Student: A phenylalanine on one of the target's helices stands out at this site, with its large, nonpolar ring. The protein is a putative esterase from Dietzia timorensis, and the binder is a nanobody, numbered sequentially along its chain.

Target sequence: MDDRVRQEFLEMTKNTENLGSTLGFEYVEAGPDSVVIDVPVTAKLHQPVGIVHGGVYAAIAEEVASVAGQTWLGDRGNVVGVNNNTDFLRSVSEGTLRAVGTPIHRGRSQQLWRVEISDASGRVLATSQVRLANLTPKA

Starting nanobody: QVQLVESGGGLVQAGGSLRLSCAASGFFLIPYVVYWYRQAPGKEREWVAAIAILYNITEYADSVKGRFTISRDNAKNTVYLQMNSLKPEDTAVYYCYVKRRGDYWGQGTQVTVSA

Predicted structure:
Amino acid sequence: MDDRVRQEFLEMTKNTENLGSTLGFEYVEAGPDSVVIDVPVTAKLHQPVGIVHGGVYAAIAEEVASVAGQTWLGDRGNVVGVNNNTDFLRSVSEGTLRAVGTPIHRGRSQQLWRVEISDASGRVLATSQVRLANLTPKA
Amino acid sequence: QVQLVESGGGLVQAGGSLRLSCAASGFFLIPYVVYWYRQAPGKEREWVAAIAILYNITEYADSVKGRFTISRDNAKNTVYLQMNSLKPEDTAVYYCYVKRRGDYWGQGTQVTVSA
Repeated sequence: MDDRVRQEFLEMTKNTENLGSTLGFEYVEAGPDSVVIDVPVTAKLHQPVGIVHGGVYAAIAEEVASVAGQTWLGDRGNVVGVNNNTDFLRSVSEGTLRAVGTPIHRGRSQQLWRVEISDASGRVLATSQVRLANLTPKA
Repeated sequence: QVQLVESGGGLVQAGGSLRLSCAASGFFLIPYVVYWYRQAPGKEREWVAAIAILYNITEYADSVKGRFTISRDNAKNTVYLQMNSLKPEDTAVYYCYVKRRGDYWGQGTQVTVSA
């Protein structure tokens, strides 16, 4: 790696702004069979009336499923999101959201993950199914 | 209780090999980038290699490219640095590092390469 490329790589790693860091995703567990994140509720997650924006739940679900699916697929390929179906069941304005991702199906070409997002008391706030495609190199 | 622990250092003859380990406890490495740095006596700490764990994307400093290989074992929550064709100038304390919400450094493991 020449010095310019190495410098750009190092600067990029120091500036880790992405949707997860912006929304405050905190990993509790990250493995091939389960991913768990906590998301502390801050004002930037609110919609104008002061409850957590519905889009936040979808973003959490997408993150959880993508990390879980990629971890399971490992070196066999890369996952891409295909569909995210998130149902919003209850609202909150504060506290910490906990998202738990577990597999429904992990096949050769596709994966389906269930993500449930709860408050601190275990009350389910949103539930999602996220479909991933496995992009595998041809032999 | 977030901790990074390096191991696998030691004394080796030039041309030899060593494998360093960096094991994490109190957090999972999978969503992060893990870096190896080294510091020789009287010199500044320098970057050696990095791995974006989730995607297995690796990068190396020019001085070690082709000789060192960084890898991970997610089941063990551990990153490795395989060091082949070692040279006396590779002599240093080797550190693993993760930027999480702050800077997390291991305490280092000594690698000494004799002529």

How should I read the results?

Tutor: Every structure and outcome here is a computed view of the interface, and none is a laboratory measurement. Each candidate is compared with the incumbent, the best design up to that point.

Student: The first candidate is L54->S/K99->Q. In CDR2, L54 rests against the target's helical V67, Q70 and T71, while K99 in CDR3 has no steady partner.

Tutor: The pair is expected to reduce affinity sharply, and no reliable binding pose emerges. Losing leucine's nonpolar bulk is a plausible cause, but the two replacements cannot be separated here.

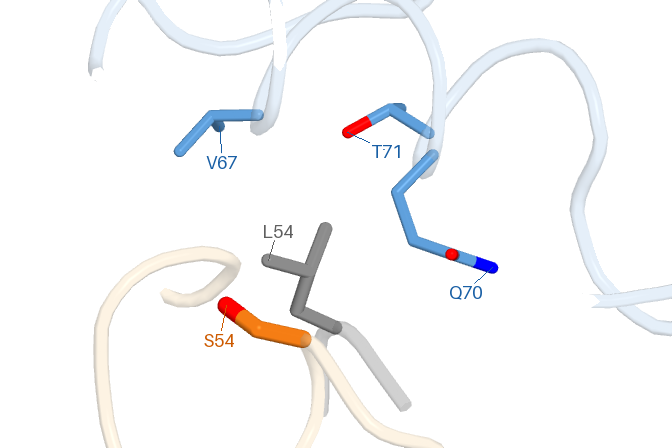
L54->S overlaid on the incumbent's pose near target V67, Q70 and T71, with the old side chain gray, the new one orange and target residues blue. Throughout, dashed lines are the polar contacts of just the one model drawn; the text counts only contacts that most of the models share.

Student: What about R101->K? This CDR3 arginine lies against E26 on a target strand and forms a salt bridge with it.

Tutor: Predicted affinity is essentially unchanged, so the starting design stays. Lysine keeps the bridge, and binder Y35 picks up contact with target K14. Either positive side chain seems able to serve the glutamate.

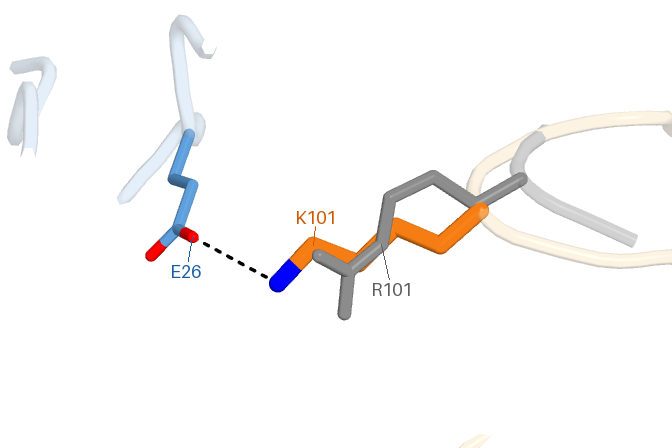
R101->K beside target E26.

Student: In CDR1, F28 lies across the target's V28, E29 and A30. What does F28->S do?

Tutor: It is expected to enhance affinity, and this candidate becomes the incumbent. Serine touches target A30 and hydrogen-bonds to its backbone. An exposed strand edge offers polar backbone groups, which may suit a small hydroxyl better than a broad ring.

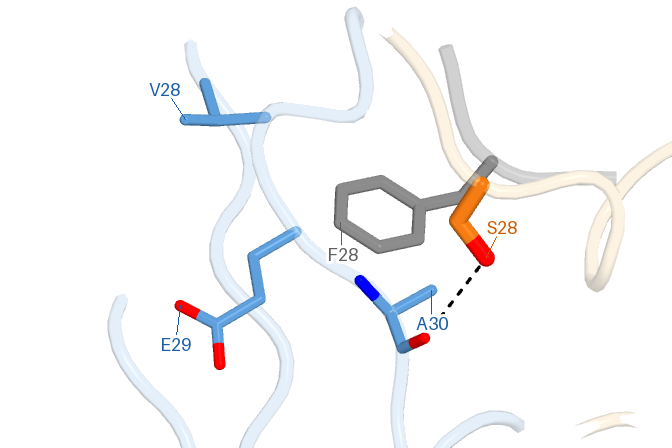
F28->S with target V28, E29 and A30.

Student: Take V33->E/L54->G. V33 in CDR1 has no consistent contact, and L54 meets target V67, Q70 and T71.

Tutor: A large drop in affinity is expected, with the nanobody's placement left uncertain. Glycine removes the leucine side chain, while glutamate brings charge near the target's nonpolar F9 and L10. Either could be responsible.

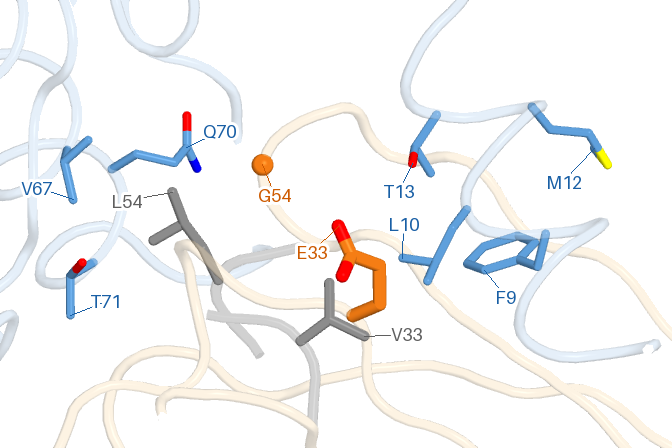
V33->E/L54->G with target F9, L10, M12, T13, V67, Q70 and T71.

Student: And I53->V/R101->K? I53 in CDR2 makes no lasting contact with the target, and R101 pairs with its E26.

Tutor: Together they are expected to enhance affinity, so both pass into the new incumbent. V53 also lacks a steady partner, and K101 preserves the contact and salt bridge with E26. Lysine alone was neutral earlier, which hints at valine or the combination, but the contacts don't explain the gain.

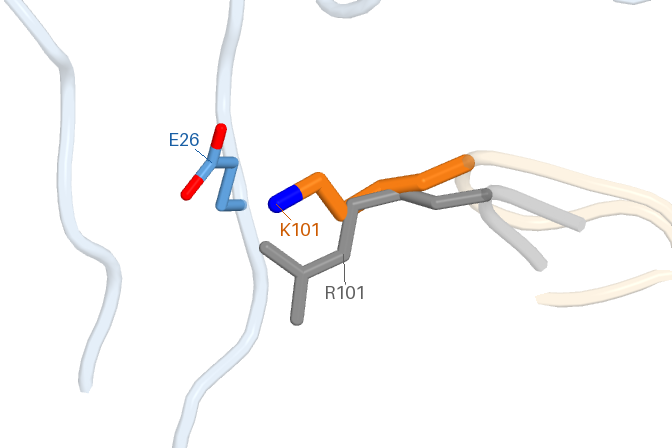
The R101->K replacement next to target E26.

Student: P31 in CDR1 sits against the target's Y27. How does P31->W fare?

Tutor: Affinity is expected to fall steeply, and the model finds no convincing arrangement of the complex. Proline is compact and restrains the backbone. Tryptophan gives up that restraint and probably needs more room than the site allows.

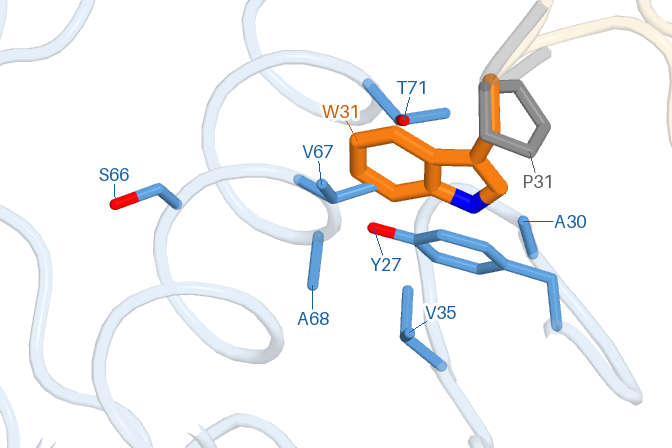
P31->W overlaid on the incumbent's pose among target Y27, A30, V35, S66, V67, A68 and T71.

Student: Consider I30->Y/E59->K. I30 in CDR1 touches target A30, and E59 in CDR2 lies along that phenylalanine, target F9.

Tutor: This combination is expected to reduce affinity greatly. It yields no dependable pose to inspect. The added ring might crowd the strand, or the charge reversal might be unwelcome, and this candidate cannot tell us which.

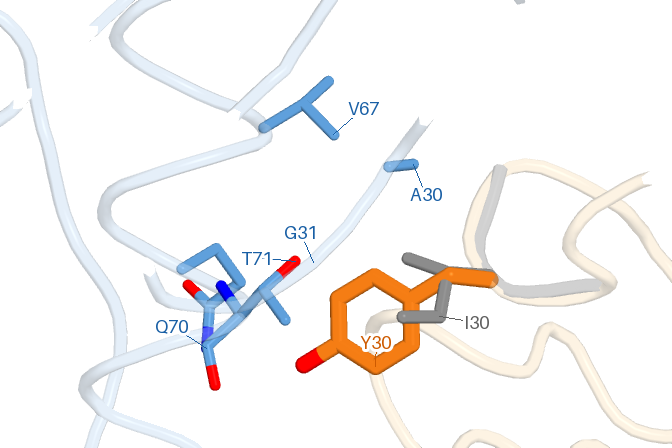
I30->Y overlaid on the incumbent's pose near target A30, G31, V67, Q70 and T71.

Student: Y35 in CDR1 contacts target T13 and hydrogen-bonds to its backbone. What happens with Y35->W?

Tutor: Affinity is expected to stay about level, and the incumbent keeps its place. Tryptophan still leans on T13 but lacks the hydrogen bond. That bond may be worth little, or the larger ring may compensate for it.

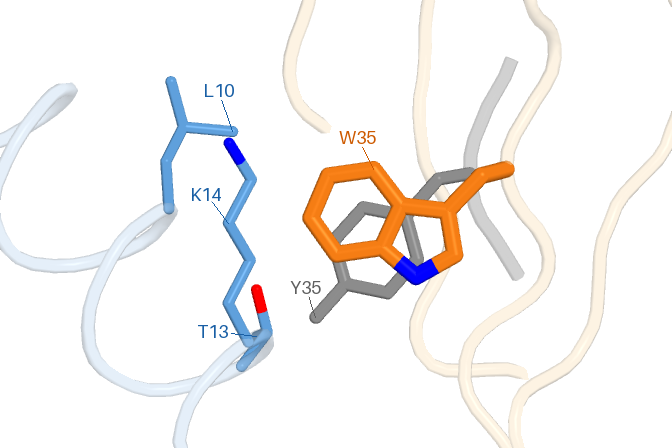
Y35->W near target L10, T13 and K14.

Student: How about N56->R? This CDR2 asparagine hydrogen-bonds to D75 in a target loop.

Tutor: The replacement is expected to reduce affinity, even though arginine reaches D75 and forms a salt bridge. Binder R72 already pairs with that aspartate in the starting design, so a second long, positive side chain may add little while costing flexibility and hydration.

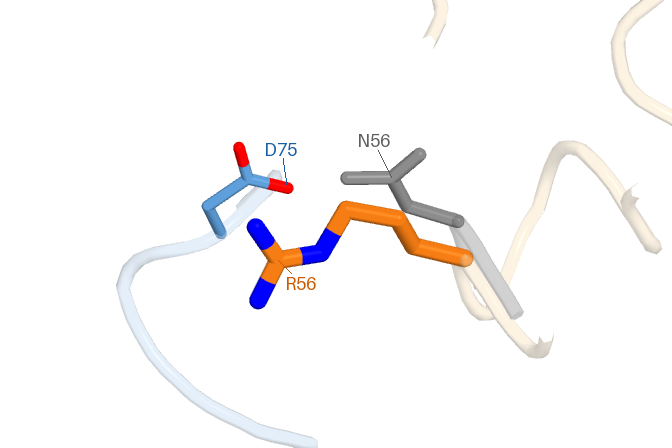
N56->R beside target D75.

Student: S28->F/K101->R restores two starting residues. At present, S28 bonds to the backbone of target A30 and K101 bridges to target E26.

Tutor: The prediction is a large loss of affinity. Phenylalanine again covers target V28, E29 and A30 without the hydrogen bond, arginine retains the bridge, and binder K99 gains contact with target T16. The earlier single replacements point toward position 28, though this pair doesn't isolate it.

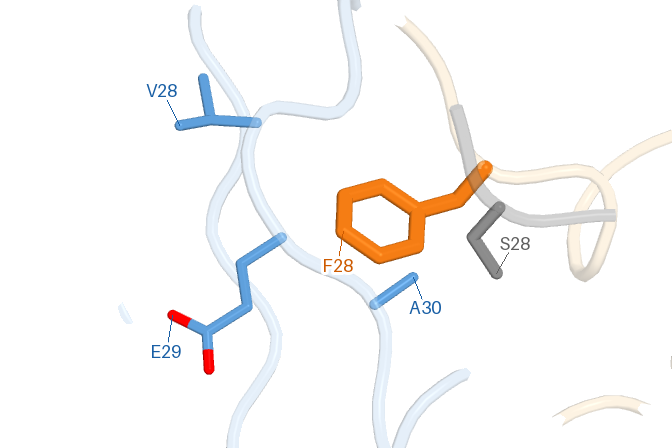
S28->F with target V28, E29 and A30.

Student: What does L54->S do alone, at the contact with target V67, Q70 and T71?

Tutor: By itself it is expected to reduce affinity drastically, leaving no trustworthy pose. So the leucine matters in its own right. Serine is probably too short and polar to cover valine and the carbon portions of the neighbouring side chains, which also fits the two earlier pairs that shrank position 54.

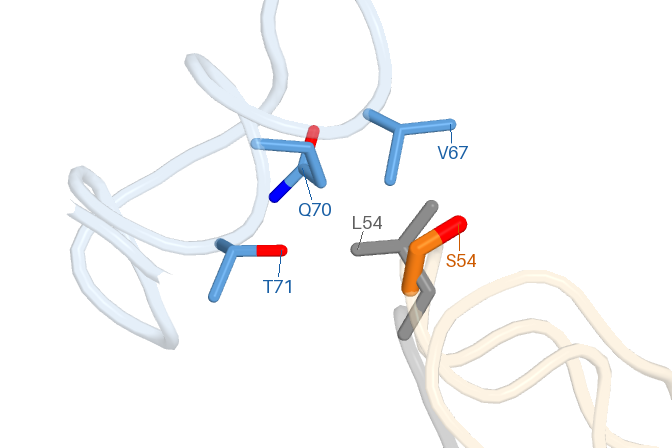
L54->S with target V67, Q70 and T71.

Student: Now Y32->K/E59->N. Y32 in CDR1 only grazes target Y27, and E59 rests on target F9.

Tutor: Lower affinity is expected. The nanobody shifts, K32 finds no steady partner, and N59 meets target M12 instead of F9. Binder Y35 also loses its packing against target T13. The shift may account for the loss, but neither replacement can be singled out.

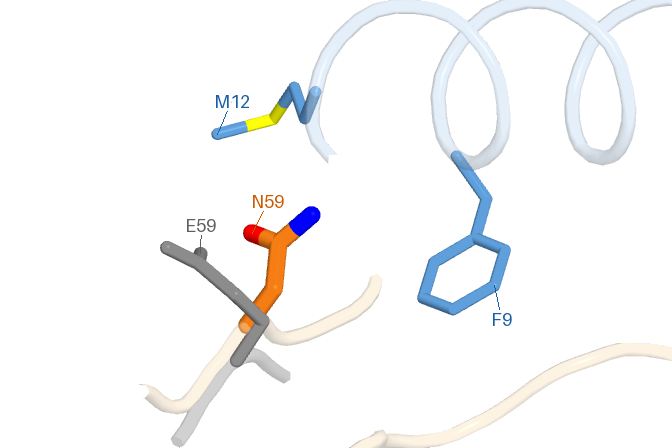
E59->N near target F9 and M12.

Student: I30->F changes only the isoleucine that touches target A30. What is the outlook?

Tutor: It is expected to reduce affinity severely, and the complex has no well-defined pose. Phenylalanine is nonpolar too, so shape is the likelier problem. A rigid ring may not fit between the target's strand and helix, as may also be true of the earlier tyrosine.

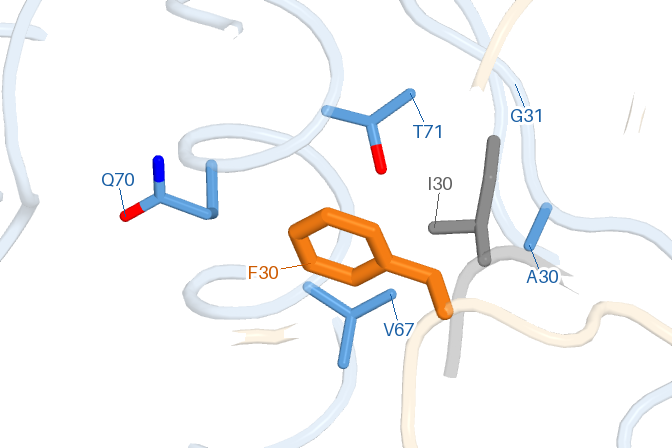
I30->F near target A30, G31, V67, Q70 and T71.

Student: What about Y35->E, replacing the ring that touches target T13 and bonds to its backbone?

Tutor: This one is expected to enhance affinity and takes over as the incumbent. Glutamate lies against target R6 and forms a salt bridge with it. Binder V33 also gains contacts with target F9, L10 and N15. Exchanging one ring for another made little difference, whereas a smaller acid may both match the arginine and let the helix settle closer.

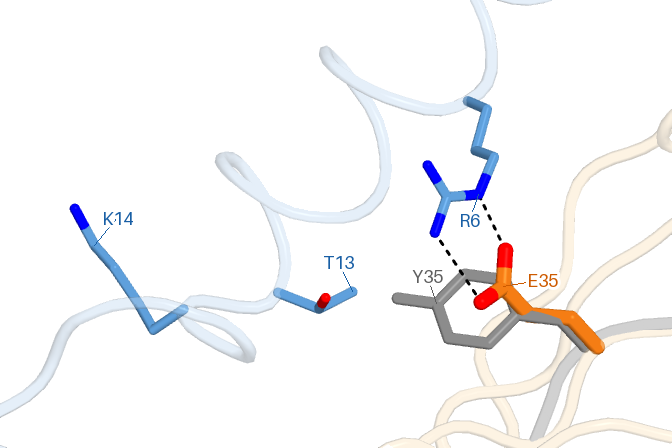
Y35->E with target R6, T13 and K14.

Student: I30->L swaps the residue against target A30 for its isomer. Does that register?

Tutor: Yes, a large reduction in affinity is expected. Leucine touches target A30 and T71, but binder S28 and P31 both lose their packing against A30. Isoleucine branches closer to the backbone, and that shape may seat the loop in a way that neither leucine nor a ring can.

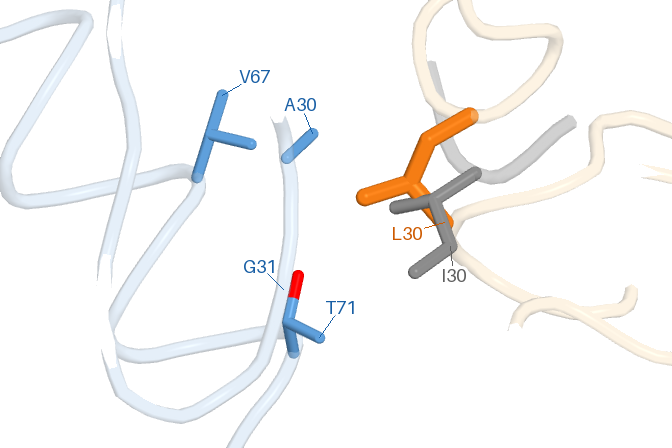
I30->L among target A30, G31, V67 and T71.

Student: And L54->Y, putting a ring where leucine meets target V67, Q70 and T71?

Tutor: Expected affinity drops heavily. Tyrosine keeps only Q70 of those partners. Elsewhere, binder S28 loses its hydrogen bond to target A30, I30 loses contact with A30, and Y55 leaves target Q70. Together with the smaller replacements, this suggests a close fit for a medium-sized aliphatic side chain.

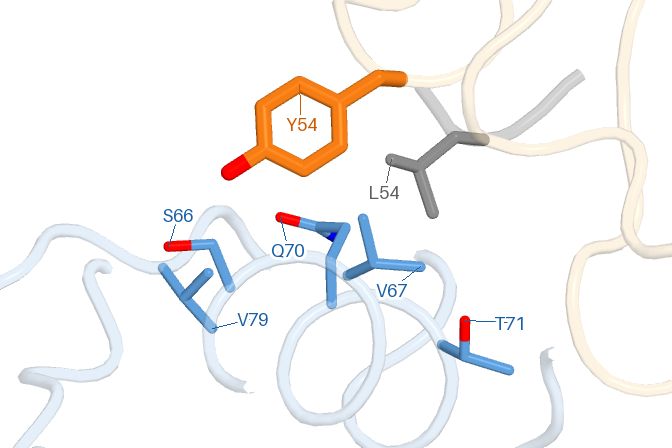
L54->Y with target S66, V67, Q70, T71 and V79.

Student: Y32 makes only glancing contact with target Y27. What comes of Y32->H?

Tutor: It is expected to reduce affinity, and histidine has no consistent target contact. So faint an interaction hardly explains the loss. Tyrosine may help support CDR1, which would also fit the earlier candidate carrying lysine here.

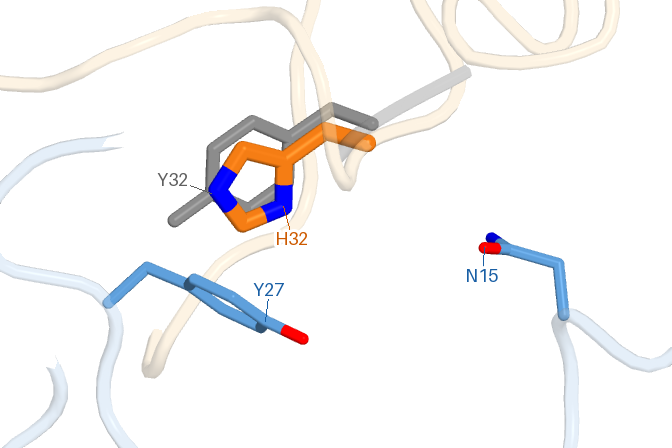
Y32->H near target N15 and Y27.

Student: In the incumbent, P31 touches both Y27 and A30 on the target. How about P31->E?

Tutor: Affinity is expected to decline sharply. Glutamate still reaches Y27 but brings its negative charge close to target E63. Binder I30 gains contacts with target Y27 and V67, while S28 loses both its packing and its hydrogen bond at A30. Repulsion may contribute, though tryptophan's result suggests that proline's compact, rigid shape matters too.

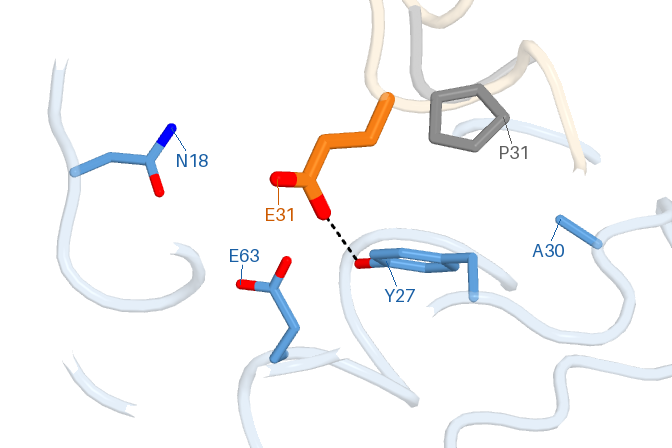
P31->E among target N18, Y27, A30 and E63.

Student: Which design comes out best overall?

Tutor: The one carrying F28->S/Y35->E/I53->V/R101->K. Its interface is confidently modelled, and it is expected to enhance affinity greatly over the start.

Final nanobody: QVQLVESGGGLVQAGGSLRLSCAASGFSLIPYVVEWYRQAPGKEREWVAAIAVLYNITEYADSVKGRFTISRDNAKNTVYLQMNSLKPEDTAVYYCYVKRKGDYWGQGTQVTVSA

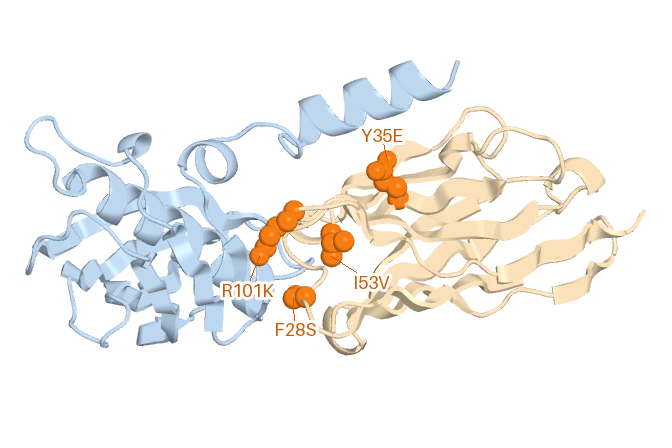
The final complex, with the target pale blue, the binder pale orange and side chains that differ from the start as orange spheres.

Student: So what does this target want from a binder?

Tutor: The predictions favor a medium-sized aliphatic residue at binder position 54, with leucine covering target V67, Q70 and T71. At the target strands around Y27 and A30, they favor a small hydrogen-bonding serine at 28, isoleucine at 30 and proline at 31.

On the helix carrying target F9, they favor an acid at binder position 35 to pair with target R6, which also hydrogen-bonds to framework Y37. Binder V33, A50, I57 and E59 surround F9, and W47 lies against target D2, V5 and R6. Framework R72 bridges to target D75. These supporting contacts appear in the final model, but none is tested alone. Position 101 accepts lysine or arginine, though its bridge to target E26 is not among the final design's steady contacts.

The predictions argue against rings at binder positions 28, 30, 31 and 54, small residues at 54, leucine at 30, an acid at 31 and arginine at 56. They also favor keeping Y32, despite its slight contact. Around CDR1 and L54 especially, a new contact seems worthwhile only if it leaves its neighbours in place.